# Antibody Fv designs against an ArsR family DNA-binding transcriptional regulator

Target sequence: MASTFAVLADPHRREILDVLRAGERPVNDLVDWLALTQPAVSKHLRVLREAGLVEVRRDAQRRLYRLRAEPLAEVDAWLAPYRRMWERSLDALEERLDGMDG

Starting Fv, with heavy and light chains each numbered sequentially: VH: QVQLQQSDAELVKPGASVKISCKASGYTFTSNRMHWVKQKPEQGLEWIGYIDIQDGSTKYNEKFKGKATLTADKSSSTAYMQLNSLTSEDSAVYFCKMGKNSYWGQGTTLTVSS VL: DIVMTQSQKFMSTSLGNRVSVTCKASQNIGILVAWFQQKPGQSPKTLIYSASTRKSGVPDRFTGSGSGTDFTLTINNVQSEDLAEYFCQQGLETTPTFGGGTKLEIK

Modelled complex:
């Protein structure tokens, strides 16, 4: 099973996830929006599904894909210390600016 | 190279019908929906509908149900839009386009004049 | 229907400048916005889709940004050939809707 980071390295897969944030869609709607062939979109969806980043449900004659955000927690956890580093830098700047007013 | 070649400009009388063609090349015709869009002078763009080339299914903007009929011929890689019961309000430039965000045809000017 | 609003009907700029065309959706559409350029007497041409994805062959001086309801097309280093009308489109609903357009003039 490929890691979440490896799966997200592909810009087309990131674009598919961003589109699915707006709601679930069948493959043909994704093909209609994206500049990719249907086999290419289907292959990306299989990789995303195997990584747990999308799930599929049947609605009558259609398969609807939706985003599963749970594996993205791994990426968020990895980013957290870097985000805190930025926050400390902004806090230090804010304190310096307040001292100038004070 | 993807190309959408539309039929020539049309001048028709009110009440007539017209059939505009859009010949596709440079991609697998059945792999994408063909969309149609209307543009009147000094007005915005208005979506008419699409046809899914693979299975022939269509979807229309409610405003154009009964006005427009979308068809396709897989063997000639050509999509068609028929406009019925023409009035002066139908005078516009009509575009075909491959998918929502890909390539546009050059446009077909329709003039409905008495 | 989702209304796409381009509040500026006209914009005027000089060669080499940076200009931003804005578009607002009446509801959250995620990144499902596209930008088209229509030069006088020509058909529209897709510049950007999915808010920031540049279509092949579009110069990198065209960039898109935004998500949710507020979207921006930015043209850096404006060139004389950028004289055109610019439209946004939402792609969230089956029936796409278009902004009213912004005409860019080059002085």
């Amino acid at each position: 099973m490929a890691s979440t980071f490896a799966v997200l390295a592909d810009p087309h897969r990131r674009e598919i996830l961003d589109v699915l944030r707006a709601g679930e869609r069948p493959v043909n709607d994704l093909v209609d929006w994206l500049a990719l062939t249907q086999p290419a979109v289907s292959k990306h969806l299989r990789v995303l599904r195997e990584a747990g980043l999308v799930e599929v449900r049947r609605d009558a004659q259609r398969r609807l894909y939706r985003l599963r955000a749970e594996p993205l927690a791994e990426v968020d956890a990895w980013l957290a210390p870097y985000r805190r580093m930025w926050e400390r830098s902004l806090d230090a700047l804010e304190e310096r600016l307040d001292g100038m007013d004070g | 190279q993807v190309q959408l070649q539309q039929s020539d400009a049309e001048l028709v009388k009110p009440g007539a019908s017209v059939k505009i063609s859009c010949k596709a090349s440079g991609y697998t015709f059945t792999s994408n929906r063909m969309h149609w869009v209307k543009q009147k002078p000094e007005q915005g763009l208005e979506w008419i509908g699409y046809i899914d080339i693979q299975d022939g299914s269509t979807k229309y903007n409610e405003k154009f149900k009964g006005k427009a009929t979308l068809t396709a011929d897989k063997s000639s890689s050509t999509a068609y839009m028929q406009l019925n019961s023409l009035t002066s309000e139908d005078s516009a430039v009509y575009f075909c386009k491959m998918g929502k965000n890909s390539y546009w045809g050059q446009g077909t000017t329709l003039t409905v004049s008495s | 229907d989702i209304v796409m609003t381009q509040s500026q009907k006209f914009m005027s700029t000089s060669l080499g400048n940076r200009v931003s065309v804005t578009c607002k959706a009446s509801q959250n559409i995620g990144i499902l916005v596209a930008w088209f350029q229509q030069k006088p007497g020509q058909s529209p041409k897709t510049l950007i889709y999915s808010a920031s994805t540049r279509k092949s062959g579009v110069p990198d001086r065209f960039t898109g940004s935004g998500s949710g309801t507020d979207f921006t097309l930015t043209i850096n280093n404006v060139q004389s050939e950028d004289l055109a009308e610019y439209f946004c489109q939402q792609g969230l609903e089956t029936t796409p809707t278009f902004g009213g357009g912004t005409k860019l003039e080059i002085k």

All structures and binding effects described here were computed, and none was measured.

## 1. Light Ile31Val

Light Ile31Val left the predicted binding about the same, so the starting design remained the reference. Both side chains rested against target Asp18 from CDR-L1, suggesting that the extra carbon of isoleucine added little.

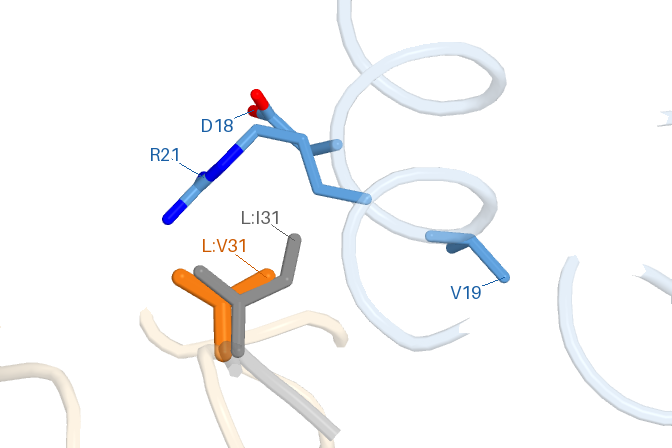
Light Ile31Val near target Asp18, Val19 and Arg21, with the old side chain gray, the new one orange and target residues blue. The close-ups each come from a single predicted structure, whose polar contacts are dashed; the discussion ignores those that don't recur across predictions.

## 2. Heavy Asn101Phe + light Ser50Asn

Heavy Asn101Phe + light Ser50Asn gave a predicted loss and was dropped. In CDR-H3, phenylalanine stayed against target Trp33 but lacked the asparagine's hydrogen bond to its backbone. In CDR-L2, Asn50 kept the serine's bond to Trp33 but lost all contact with target Glu15. Either loss could have contributed.

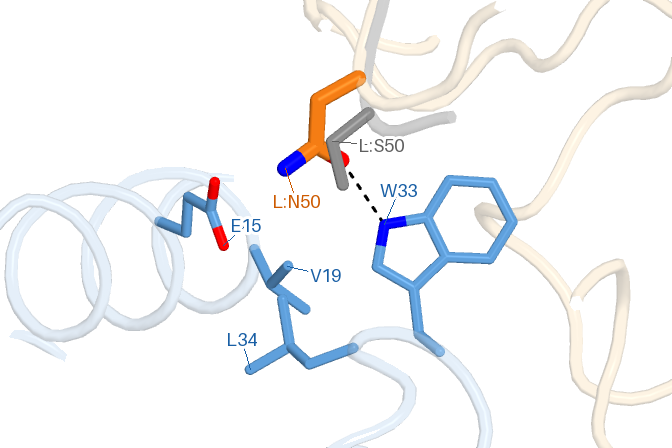
Light Ser50Asn with target Glu15, Val19, Trp33 and Leu34.

## 3. Heavy Arg33Asn

Heavy Arg33Asn was inferior by the score and was not kept. The CDR-H1 arginine had formed salt bridges with target Asp29 and Asp32 and lain along Asn28. The short, neutral asparagine only rested against Asp32, and light Ser50 also lost its packing with target Glu15. This acidic patch appeared to need a side chain with longer reach.

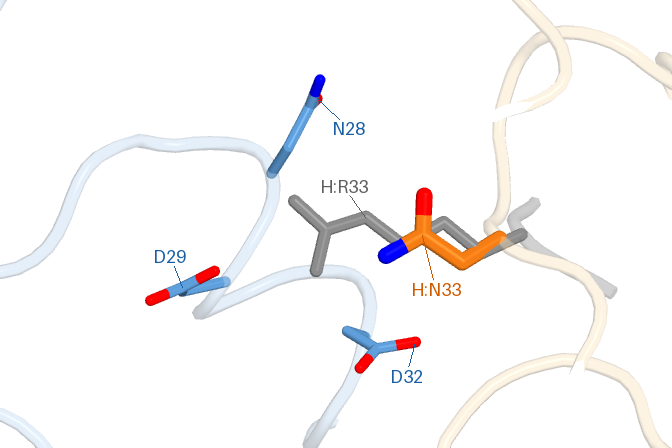
Heavy Arg33Asn with target Asn28, Asp29 and Asp32.

## 4. Heavy Lys100Gln + light Leu92Gln

The modelled interface improved with heavy Lys100Gln + light Leu92Gln, which became the reference. Heavy Gln100 preserved the backbone bond to target Asp32 and the packing with Asp32 and Trp33, and added a side-chain hydrogen bond to Asp32. In CDR-L3, Leu92 had bonded to target Arg25 through its backbone, whereas Gln92 used its side chain. The amides plausibly suited these charged partners, although their contributions were not separated.

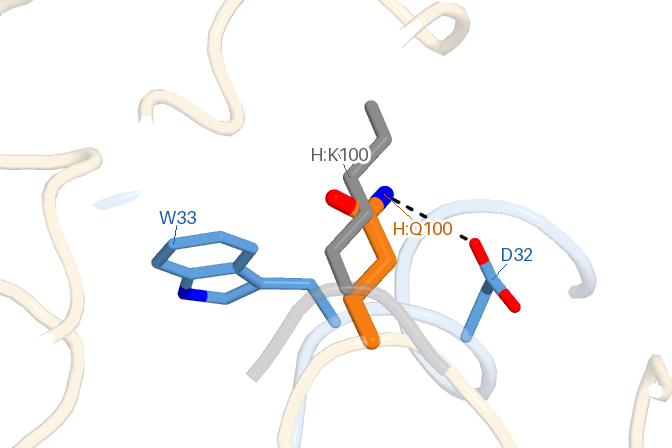
Heavy Lys100Gln with target Asp32 and Trp33.

## 5. Heavy Ser102Arg + light Gly30Asp

Heavy Ser102Arg + light Gly30Asp produced a predicted gain and was adopted as the reference. Heavy Ser102 had only grazed target Leu34 and Ala35; arginine lay against Ala35 and hydrogen-bonded to the Leu36 backbone. Light Gly30 had no stable contact, while aspartate formed a salt bridge with target Arg21 and met Ala22, as light Leu32 now did too. The pair probably helped by engaging more of the target.

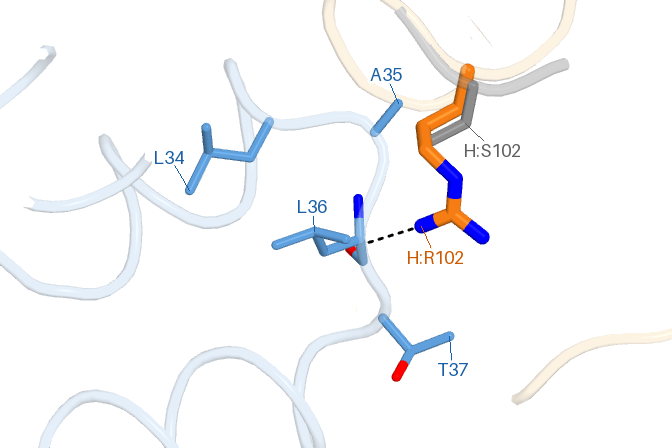
Heavy Ser102Arg with target Leu34, Ala35, Leu36 and Thr37.

## 6. Light Thr53Ile

Light Thr53Ile was superior by the score and became the reference. This CDR-L2 position sat against target Glu15 before and after, so the contacts did not explain the gain. Isoleucine may have covered the nonpolar stem of the glutamate better.

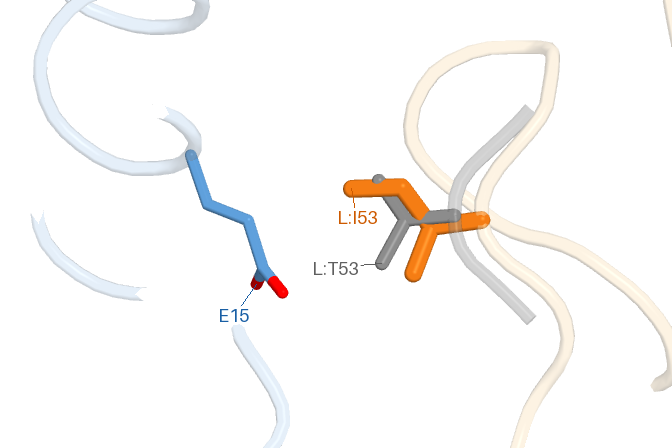
Light Thr53Ile beside target Glu15.

## 7. Light Ala34Pro + light Gly91Leu

Light Ala34Pro + light Gly91Leu caused a large predicted loss and was discarded. Proline gave up the alanine's contact with target Trp33, and Leu91 only brushed that ring. The pose shifted: heavy Gln100 lost its side-chain bond to target Asp32, and heavy Asn101 left Trp33. Heavy Arg102 gained contacts with target Glu15, Trp33 and Leu34, which evidently did not compensate. Backbone strain from proline or crowding by leucine may have been responsible.

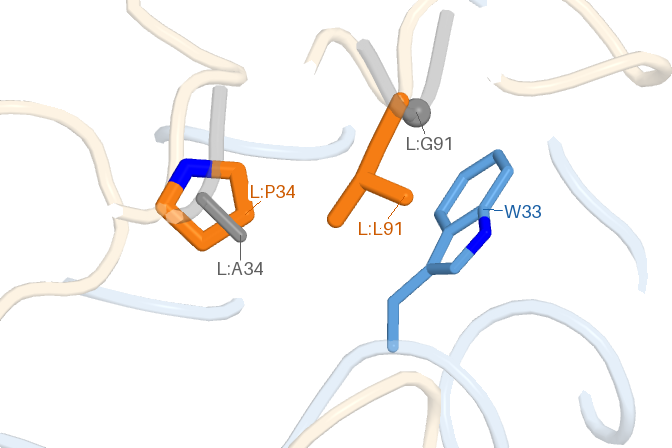
Light Gly91Leu and light Ala34Pro around target Trp33.

## 8. Heavy Ser31Arg

Heavy Ser31Arg made no clear predicted difference, and the reference stood. The CDR-H1 serine had lain at the fringe of target Val31, and arginine only skimmed Val31 and Gln38, finding no partner for its charge.

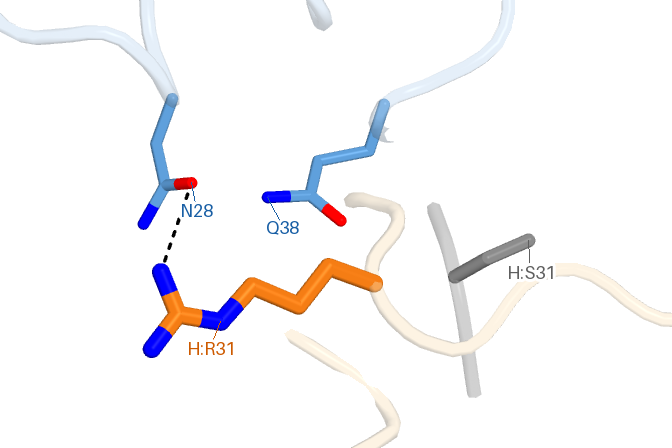
Heavy Ser31Arg with target Asn28 and Gln38.

## 9. Heavy Arg33Ser + light Ser50Tyr

Heavy Arg33Ser + light Ser50Tyr is expected to hurt severely and was rejected. No reliable binding arrangement emerged, so the new contacts were unknown. Serine was presumably too short to replace the arginine's links to target Asp29 and Asp32, and tyrosine may have been too large where light Ser50 had bonded to target Trp33.

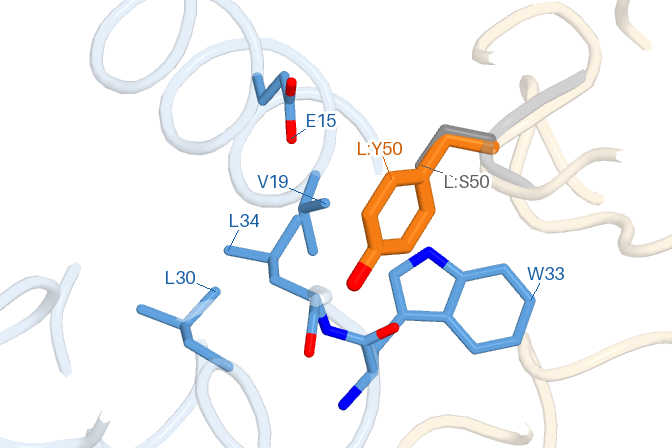
Light Ser50Tyr overlaid on the reference pose, with target Glu15, Val19, Leu30, Trp33 and Leu34.

## 10. Heavy His35Gln + light Leu32Tyr

With heavy His35Gln + light Leu32Tyr, the modelled interface deteriorated sharply and the reference was retained. The Fv could not be placed with confidence. Heavy His35 had hydrogen-bonded to target Asp32, and light Leu32 had nestled among target Val19, Ala22 and Trp33. A disrupted bond or an oversized ring might account for the result.

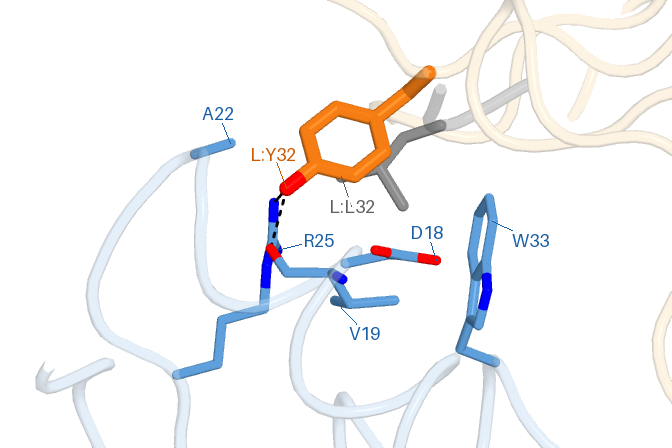
Light Leu32Tyr with target Asp18, Val19, Ala22, Arg25 and Trp33.

## 11. Light Leu32Phe + light Tyr49His

Light Leu32Phe + light Tyr49His was far inferior by the score and was set aside. Phe32 kept the leucine's partners, but light Asp30 lost target Ala22, and light Gln92 lost its bonds to Ala22 and Arg25, possibly displaced by the ring. Framework Tyr49 had bonded to target Glu15 and lain against Leu34 and Ala35; the smaller histidine hardly reached them.

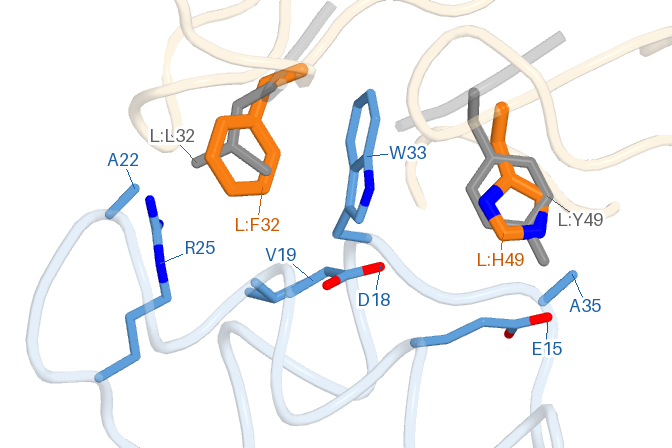
Light Leu32Phe and light Tyr49His with target Glu15, Val19, Ala22, Arg25, Trp33 and Ala35.

## 12. Heavy Arg33Tyr + light Tyr49Arg

Heavy Arg33Tyr + light Tyr49Arg scored about level with the reference and did not replace it. Heavy Tyr33 still lay along target Asn28 and Asp32, with a hydrogen bond to Asp29 in place of the salt bridges. Light Arg49 formed a salt bridge with target Glu15 and kept Ala35 but not Leu34. Light Ser50 regained Glu15, while heavy Gln100 lost its packing with Asp32. Long polar side chains may serve at both sites, or a gain may have masked a loss.

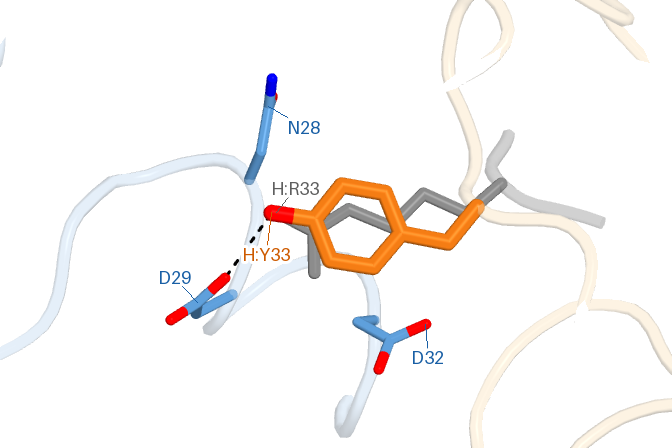
Heavy Arg33Tyr with target Asn28, Asp29 and Asp32.

## 13. Heavy Arg102Met + light Ile53Val

The score was essentially unchanged by heavy Arg102Met + light Ile53Val, and the reference stayed. Methionine traded the bond to the target Leu36 backbone for contact with Ala35, while valine still rested against target Glu15. Neither the arginine's charge nor the isoleucine's full length therefore seemed essential.

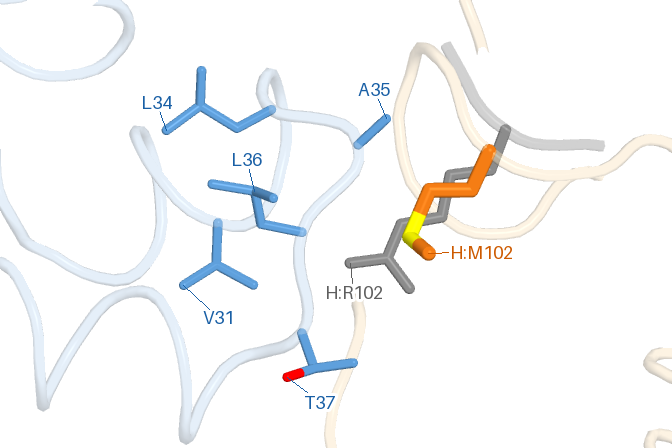
Heavy Arg102Met with target Val31, Leu34, Ala35, Leu36 and Thr37.

## 14. Heavy Gly99Lys + light Gly91Asp

A large predicted loss followed heavy Gly99Lys + light Gly91Asp, and neither change was kept. The complex had no dependable model. Heavy Gly99 had been just within reach of target Asp32, and light Gly91 of Arg25 and Trp33. Although the new charges looked complementary, there may have been no room for the side chains.

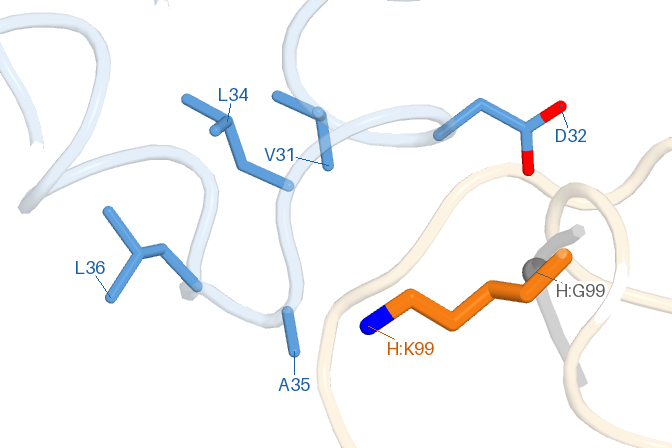
Heavy Gly99Lys with target Val31, Asp32, Leu34, Ala35 and Leu36.

## 15. Heavy Asp52Asn + light Gly91Trp

Heavy Asp52Asn + light Gly91Trp is expected to hurt greatly and was not adopted. Heavy position 52, in CDR-H2, remained marginal to target Asn28. Light Trp91 gained contact with target Asp29 and Trp33, but light Ala34 lost Trp33, light Tyr49 lost Leu34, and heavy Arg102 lost its Leu36 bond. The bulky ring may have pried the surfaces apart.

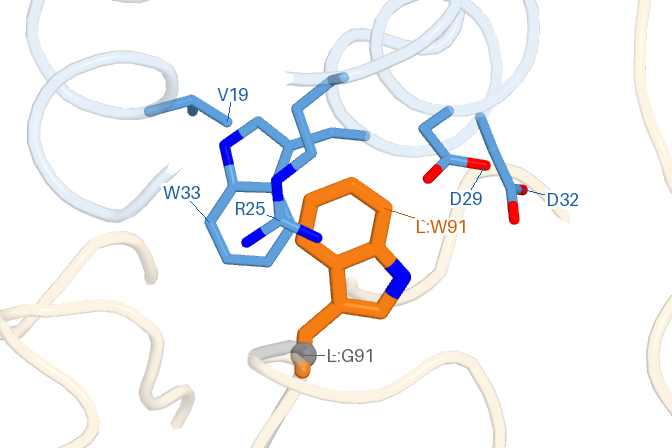
Light Gly91Trp with target Val19, Arg25, Asp29, Asp32 and Trp33.

## 16. Heavy Asn101Tyr + light Ala34Ile

The modelled interface deteriorated with heavy Asn101Tyr + light Ala34Ile, leaving the reference in place. Both residues kept their contacts with target Trp33, including the bond from heavy position 101 to its backbone. However, heavy His35 lost its packing with target Asp32, heavy Arg102 its bond to Leu36, and light Tyr49 its contact with Leu34. Extra bulk around Trp33 probably disturbed the surrounding fit.

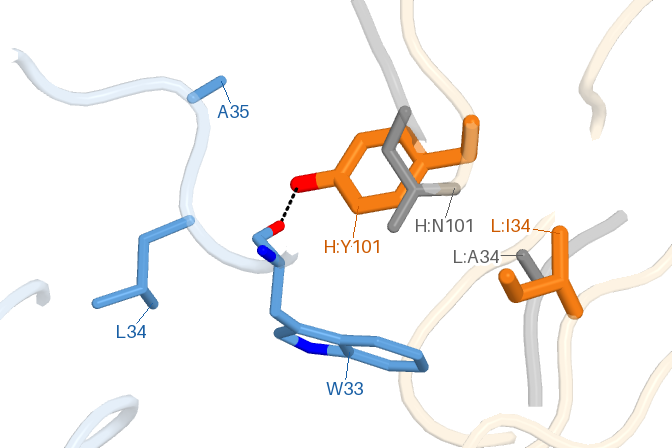
Heavy Asn101Tyr and light Ala34Ile with target Trp33, Leu34 and Ala35.

## The resulting Fv and what the predictions favor

Design 6 was the best overall, carrying heavy Lys100Gln + Ser102Arg and light Gly30Asp + Thr53Ile + Leu92Gln. It was far superior to the start by the score, with a confidently modelled interface.

Final sequence: VH: QVQLQQSDAELVKPGASVKISCKASGYTFTSNRMHWVKQKPEQGLEWIGYIDIQDGSTKYNEKFKGKATLTADKSSSTAYMQLNSLTSEDSAVYFCKMGQNRYWGQGTTLTVSS VL: DIVMTQSQKFMSTSLGNRVSVTCKASQNIDILVAWFQQKPGQSPKTLIYSASIRKSGVPDRFTGSGSGTDFTLTINNVQSEDLAEYFCQQGQETTPTFGGGTKLEIK

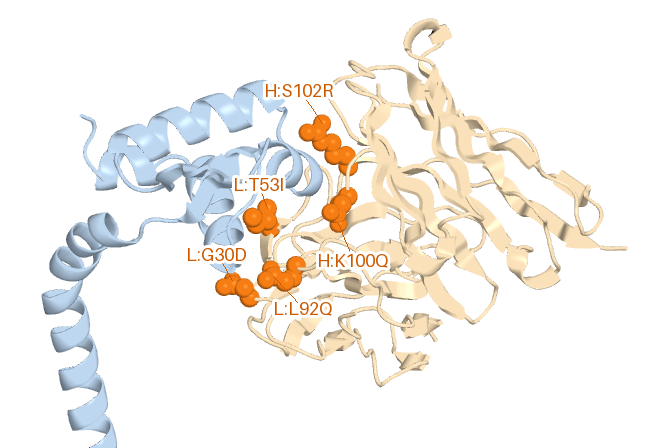
The final complex, with the target pale blue, the Fv pale orange and side chains differing from the start as orange spheres.

The predictions favor an interface centered on target Asp32 and Trp33. The acidic patch of Asp29 and Asp32 suits hydrogen-bond donors: heavy His35, heavy Gln100 and a long residue at heavy position 33, either arginine or possibly tyrosine. Trp33 suits a close fit of modest side chains, namely heavy Asn101 and light Leu32, Ala34 and Ser50.

Farther out, the models favor light Asp30 opposite target Arg21, light Gln92 beside Arg25, and a nonpolar branched residue at light position 53 against Glu15. Light position 49 appears to need a long polar side chain that reaches Glu15, and heavy position 102 a long one that reaches Ala35 or Leu36.

The predictions argue against shortening heavy Arg33, adding bulk around target Trp33, or replacing light Gly91 or heavy Gly99. Only the first of these was tested alone; the others are inferred from paired changes.